# Substitutions in a minibinder against an AbiEi antitoxin

The target was the AbiEi antitoxin, a transcriptional regulator of a type IV toxin-antitoxin system from Coriobacteriia.

Target sequence (possibly a single domain): MTKFDDIYEEAVDSHGLITSARAAELGVTNNELVQYARRGRLERVGHGLYRLARRVPEDNDPYALAVALAGPGAYLFGESVIAMLGLAPTNPSRLHVAVPGRIRRRLPDGLVVERGDGMGTTAYDGISSQTAEAAIRACRGRMMPERLVQAAGAARREGYVDEVEYGRLIEEVEGS

Starting binder sequence: SKELRRMKIKLKFMLEKLERLKKQFLKYFKKYDETGDEEAKQITKLLIKAIKEEKKQIKKLAMKILEAQ

Predicted starting complex, target first:
């Protein structure tokens, strides 16, 4: 049993991703991460961010990477939550993430950074995210009301919102 | 109630199944990583899908249990 087995177990829930901070909690040093990358077991994909070199691609990998690149406290935001959960058609060219503070480093093109207070958040598929309710609410004035009604209905059917939350969302979307 | 107790038992069974799936994932992914075996890669792909589906159903049932308490 090796320390790399602990990385496998962590990464199964994290789209093949592991941060230096999380690795340290598992007893894996920064030097060990560098050695794993040199040996081709990991790939460095960002500041303090690694990915399993031989991973099996998953549909939500781009959302997981976007949130991880945005750093601690980041979460998937607005239209990108609707896209990840498949609740309604969205613009595929942009990924929206929210952070609690300022980001001073460069981020990839197509990553739209929002400021957020972390309220109304959860995890979907191991990815920090707004709840479906919060995301639909955040998209008012940004997406057509008909799309938001569609998204709310899909969210109720899939169990992301209950009947009370659904009713509230419909009133808010249609009353705008 | 009988229904709440049945839901809790079902949840326990689903959690045990998830742990078995994760152990199988580790086995086949490690084989793929160490050897490049294409069959192990395909089994790993199927296990990822199964794990994600089981987690989705576990979350749904856990929420129903919380609402019933």
């Amino acid at each position: 049993m090796t320390k790399f087995d602990d990385i496998y177990e962590e990464a199964v829930d994290s789209h093949g991703l592991i941060t230096s901070a999380r690795a340290a909690e598992l007893g894996v040093t920064n030097n060990e991460l560098v050695q794993y990358a040199r040996r081709g077991r990991l790939e460095r994909v960002g500041h303090g961010l690694y990915r399993l070199a031989r991973r099996v691609p998953e549909d939500n990998d781009p959302y997981a990477l976007a949130v991880a690149l945005a750093g601690p406290g980041a979460y998937l935001f607005g239209e990108s939550v609707i896209a990840m959960l498949g609740l309604a058609p969205t613009n595929p060219s942009r990924l929206h993430v929210a952070v609690p503070g300022r980001i001073r480093r460069r981020l990839p093109d197509g990553l739209v950074v929002e400021r957020g207070d972390g309220m109304g958040t959860t995890a979907y598929d191991g990815i920090s995210s707004q709840t479906a309710e919060a995301a639909i609410r955040a998209c008012r004035g940004r997406m057509m009301p008909e799309r938001l009604v569609q998204a709310a209905g899909a969210a109720r059917r899939e169990g992301y919102v209950d009947e009370v939350e659904y009713g509230r969302l419909i009133e808010e979307v249609e009353g705008s | 109630s009988k229904e709440l107790r049945r839901m809790k038992i079902k949840l326990k069974f689903m959690l045990e199944k998830l742990e078995r799936l994760k152990k199988q994932f580790l086995k086949y992914f490690k084989k793929y990583d160490e050897t490049g075996d294409e069959e192990a890669k395909q089994i790993t792909k199927l296990l990822i899908k199964a794990i994600k589906e089981e987690k989705k159903q576990i979350k749904k049932l856990a929420m129903k249990i919380l609402e019933a308490q």

All structures and effects here came from comparing computer predictions, and none was measured.

## Candidate 1: F29R/K59H

With F29R/K59H, computed binding went down relative to the starting design, the first parent. In binder helix 1, F29 had rested against target Y8, L52, R54 and R55, while K59 in helix 2 had only grazed the target. An arginine beside target arginines may have been repelled, but the variant could not be placed reliably, and neither substitution could be blamed alone.

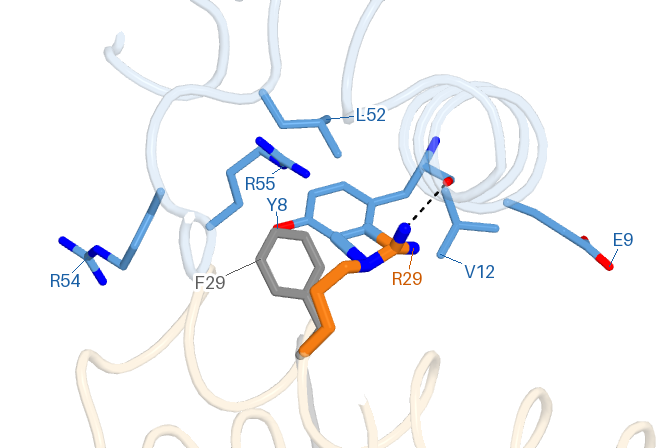
F29R is shown with the old side chain in gray, the new one in orange, and target residues including Y8, L52, R54 and R55 in blue. Only one of the repeated predictions is pictured each time, with dashes for its possible hydrogen bonds; the text follows the consensus of the predictions, so the two can differ.

## Candidate 2: F25I/K30L

F25I/K30L was predicted to bind more weakly than the parent. In helix 1, binder F25 had covered target V12, and binder K30 had lain against target Y8 and formed a salt bridge with target D5. Isoleucine is smaller than phenylalanine and leucine cannot pair with an acid, so either could have mattered, although the new pose was uncertain.

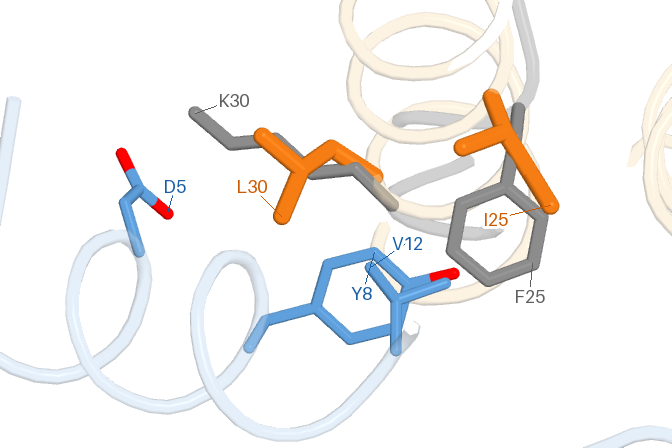
F25I and K30L are shown with target D5, Y8 and V12.

## Candidate 3: F29S

F29S alone reduced predicted binding. Serine is too small to reproduce the ring's packing against target Y8, L52, R54 and R55, which this parent probably relied on. No dependable pose emerged to show what serine did instead.

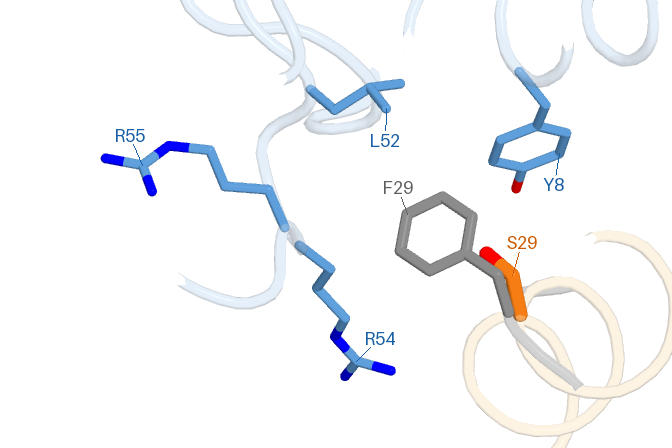
F29S is laid onto the parent's pose beside target Y8, L52, R54 and R55.

## Candidate 4: D33Y

Predicted binding was essentially unchanged by D33Y, and the parent stayed. Binder D33, late in helix 1, had formed a salt bridge with target R41, a hydrogen bond to target Y8 and a backbone hydrogen bond to target R54. Tyrosine might have traded charge pairing for packing, but its placement was too doubtful to tell.

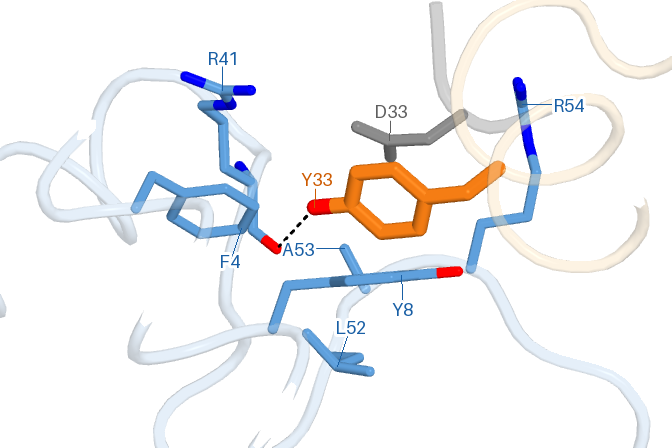
D33Y is shown among target F4, Y8, R41, L52 and R54.

## Candidate 5: G36E

G36E, in the binder's loop, left computed binding about level and was not kept. Glycine had hardly reached target R54, whereas glutamate lay against it and formed a salt bridge. Binder D33 also paired with that arginine, but binder Y32 lost its backbone hydrogen bond to it, so gains and losses may have cancelled.

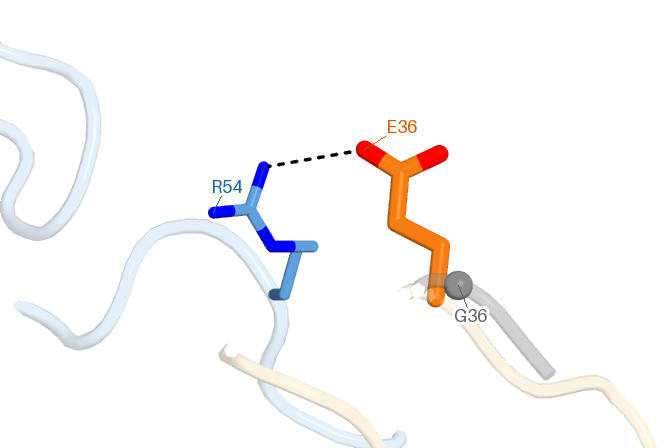
G36E is shown beside target R54.

## Candidate 6: L26F

Computed binding went down with L26F. The helix 1 leucine had sat against target Y8, where a larger, rigid ring may have fitted poorly. Without a trustworthy pose, that remained a guess.

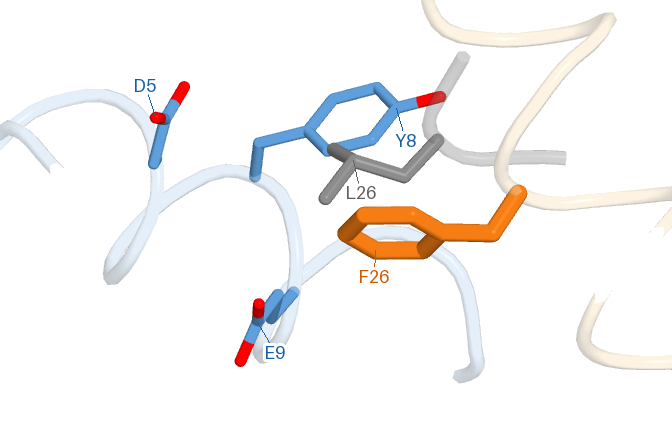
L26F is shown with target D5, Y8 and E9.

## Candidate 7: K59R

K59R greatly improved predicted binding and became the parent. The helix 2 lysine had merely brushed target T122 and A123. Arginine formed a salt bridge with target E158, hydrogen-bonded to that residue's backbone and to target Y160, and packed against target G159 and Y160. Since the charge stayed the same, the benefit probably came from arginine's flat guanidinium group, which can donate hydrogen bonds in several directions.

Other contacts shifted too. For example, binder K52 switched its salt bridge from target E58 to D59, and binder K22 lost its pairing with target D13.

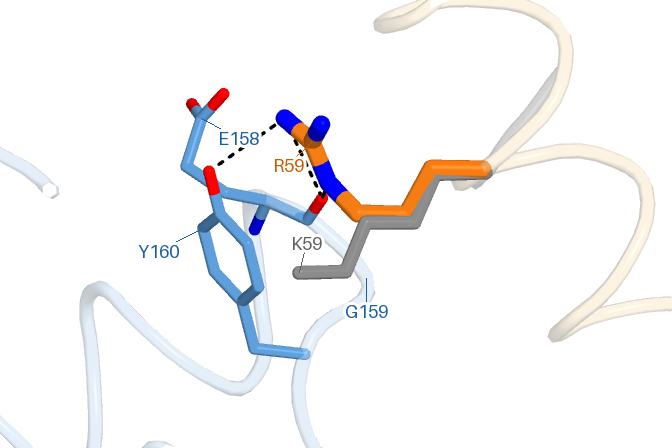
K59R is shown with target E158, G159 and Y160, with the old binder laid onto the new pose.

## Candidate 8: D33F

Added to K59R, D33F was predicted to bind more tightly and was carried forward. The binder gave up aspartate's polar links to target Y8 and R41 but kept the backbone hydrogen bond to target R54. Its new ring nestled among target F4, Y8, R41, L52 and R54, while binder E34 took over the salt bridge to target R41.

This patch apparently rewarded nonpolar packing. Tyrosine had brought no gain here, which could have reflected either its hydroxyl or the earlier parent.

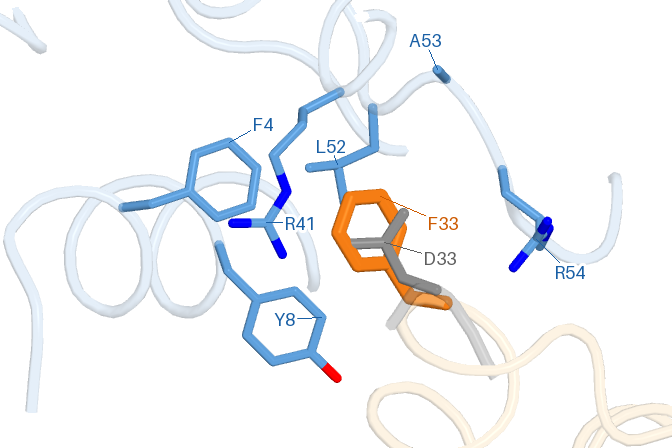
D33F is shown among target F4, Y8, R41, L52 and R54.

## Candidate 9: F33Q/I48M

F33Q/I48M sent computed binding sharply down. Binder Q33 touched target Y8 and hydrogen-bonded to target R54, but lacked the ring's contacts with target F4, R41 and L52. In helix 2, binder M48 met target V56 and E58, as isoleucine had. The missing ring was thus the likelier cause, though the substitutions were not separated.

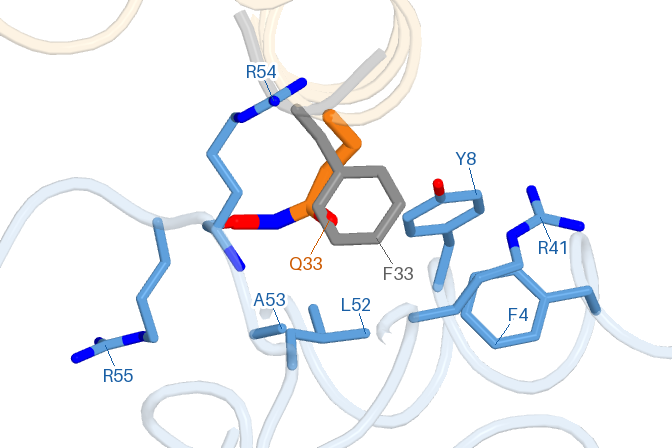
F33Q is shown with target F4, Y8, R41, L52 and R54.

## Candidate 10: M63Y

Predicted binding was reduced by M63Y. The helix 2 methionine had lain across target G159, V161 and D162. Tyrosine kept those neighbours, added target Y160 and hydrogen-bonded to its backbone, so the contacts did not explain the decline.

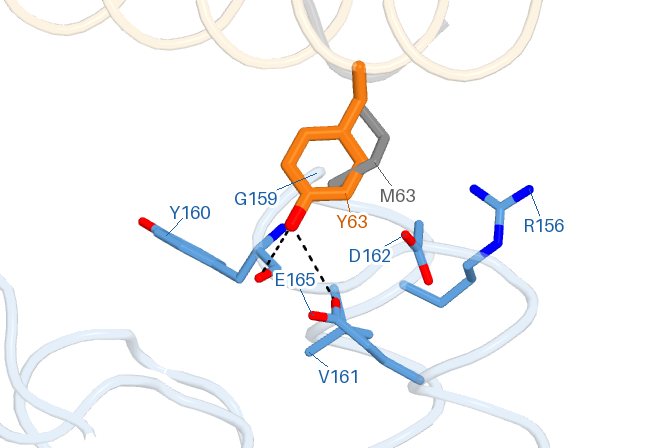
M63Y is shown beside target G159, Y160, V161 and D162.

## Candidate 11: K30L/K41R

The K30L/K41R variant was predicted to bind much more weakly. Leucine could not maintain binder K30's salt bridge to target D5, while binder K41 in helix 2 had only skimmed target V56. Suspicion therefore fell on K30L, but it was never tried alone, and the variant had no reliable pose.

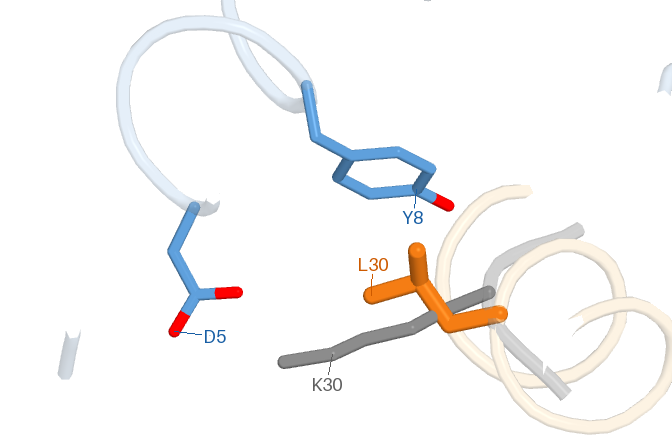
K30L is laid onto the parent's pose beside target D5 and Y8.

## Candidate 12: E67R

With E67R, near the end of helix 2, computed binding went down. Glutamate had sat close to the like-charged target D162, but had also formed a salt bridge with target R156 and a hydrogen bond to the backbone of target E163. Arginine made only glancing contact, suggesting that relief from repulsion did not repay the lost bonds.

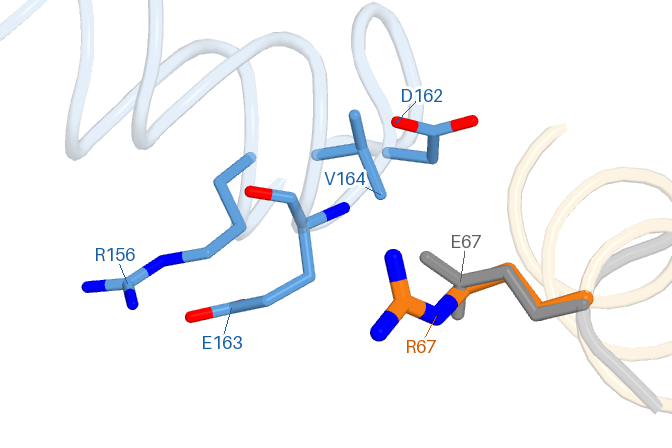
E67R is shown with target R156, D162 and E163.

## Candidate 13: K41R/K55R

K41R/K55R, both in helix 2, reduced predicted binding. Binder position 41 remained at the fringe of target V56, while binder R55 formed a salt bridge with target D125, which the lysine had scarcely reached. These contacts offered no clear reason for the loss.

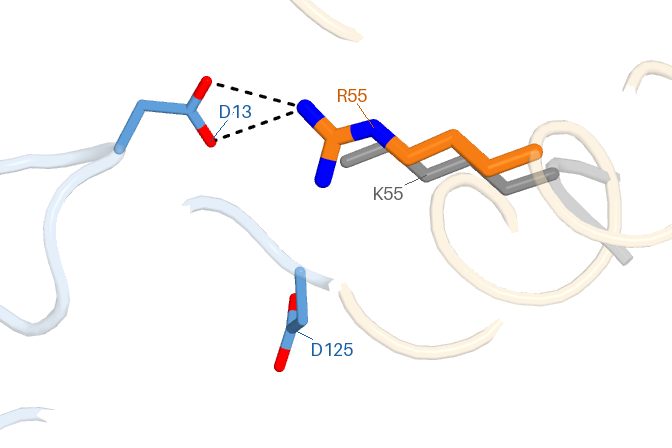
K55R is shown with target D13 and D125.

## Candidate 14: M63E

Computed binding went down steeply with M63E. Glutamate hydrogen-bonded to the backbone of target D162 but lost methionine's packing against target G159 and V161. It also brought negative charge close to target D162 and E165, so repulsion probably compounded the loss.

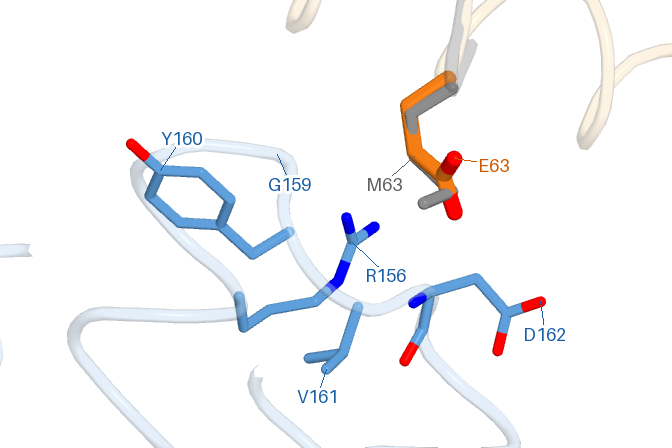
M63E is shown beside target G159, Y160, V161 and D162.

## Candidate 15: E34A

E34A, in helix 1, was predicted to bind more weakly. Alanine could not keep the salt bridge to target R41, and binder K30 also lost its pairing with target D5. Glutamate may have been useful because position 33 no longer supplied an acid to target R41.

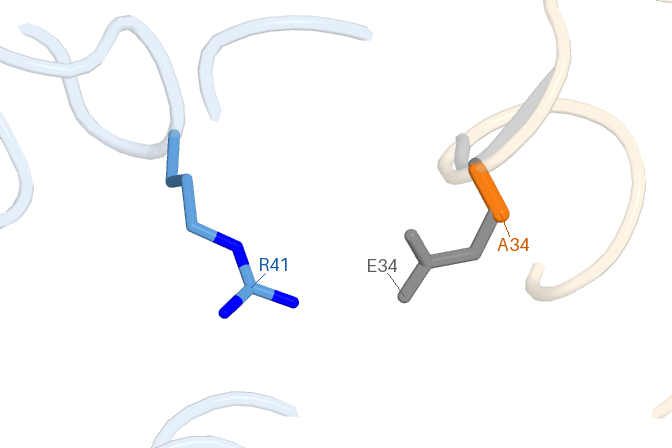
E34A is shown beside target R41.

## Candidate 16: R59A

R59A greatly reduced predicted binding. Alanine only brushed target G159, and arginine's bonds to target E158 and Y160 disappeared. Binder K60 picked up a salt bridge to target E158, but nearby positive charge seemed a poor replacement for that network.

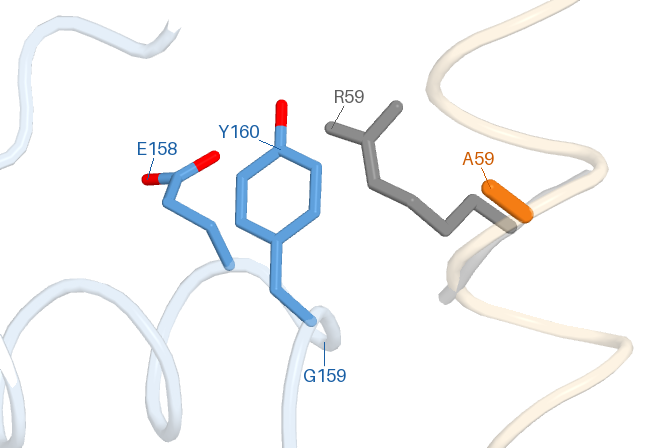
R59A is shown with target E158, G159 and Y160.

## Candidate 17: F29S/K56R

Computed binding went up with F29S/K56R, which became the parent. Binder S29 hydrogen-bonded to target Y8, replacing the ring's packing against target Y8, V12, L52 and R55. In helix 2, binder R56 retained lysine's salt bridge to target E158. Elsewhere, binder K55 paired with target D125, and binder E34 lost its bridge to target R41.

F29S alone had reduced predicted binding in the starting design. Perhaps binder F33 and R59 now made the ring dispensable, or K56R outweighed its loss. Neither substitution could be credited separately.

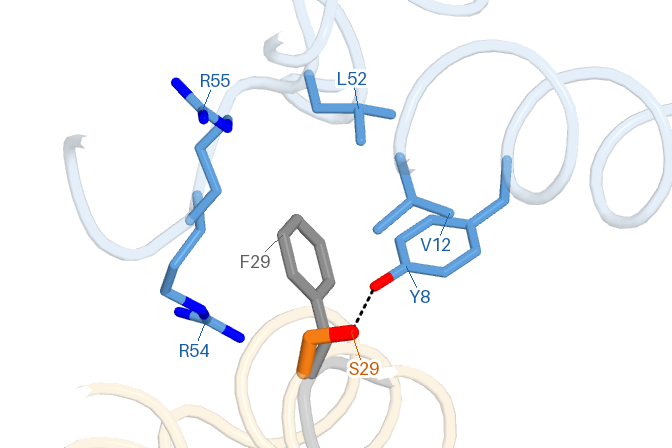
F29S is shown with target Y8, V12, L52, R54 and R55.

## Candidate 18: K30M

K30M left predicted binding about the same and was not adopted. Methionine lost the salt bridge to target D5 but preserved the packing and backbone hydrogen bond with target Y8. A long, unbranched side chain may therefore have mattered more than charge, which would also fit the declines in both candidates containing K30L.

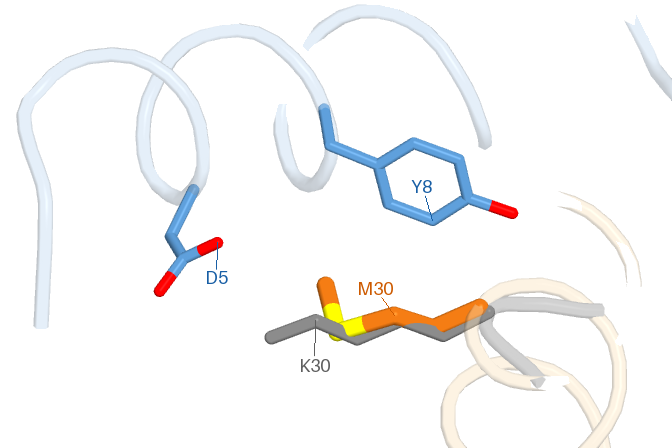
K30M is shown with target D5 and Y8.

## The resulting design

The best design was candidate 17, carrying F29S/D33F/K56R/K59R. It was predicted to bind far more tightly than the start, and its interface was modelled with confidence.

Final binder sequence: SKELRRMKIKLKFMLEKLERLKKQFLKYSKKYFETGDEEAKQITKLLIKAIKEEKRQIRKLAMKILEAQ

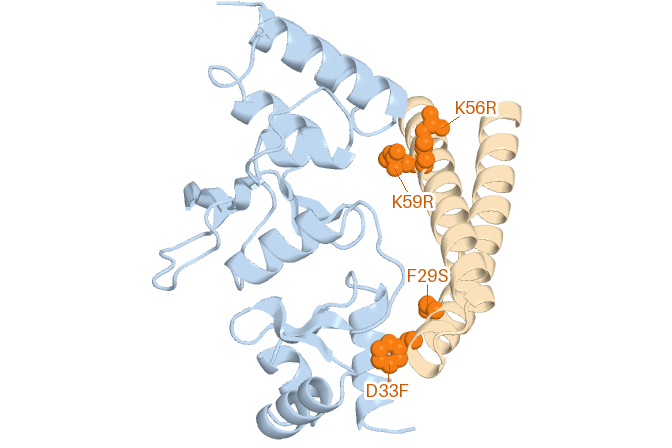
The whole final complex is shown with the target in pale blue, the binder in pale orange, and side chains that differ from the start as orange spheres.

## What the predictions favored

The predictions most clearly favored arginine at binder position 59, bonding to target E158 and Y160, and phenylalanine at binder position 33, packing among target F4, Y8, R41, L52 and R54. Near target Y8, they preferred leucine at binder position 26 and a long, flexible side chain at 30. Serine at binder position 29 was favored only in the later parent, together with arginine at 56.

Along helix 2, binder T44, K45 and I48 covered target V56, and binder K52, K55 and R56 paired with target acids, although their individual worth was not isolated. Methionine was preferred at binder position 63, as was glutamate at 67 and, where tested, at 34.

The predictions argued against shrinking binder R59, putting an acid at binder position 63, reversing the charge at 67, or introducing the aromatic rings tried at 26 and 63. They probably also disfavored a smaller polar side chain in place of binder F33.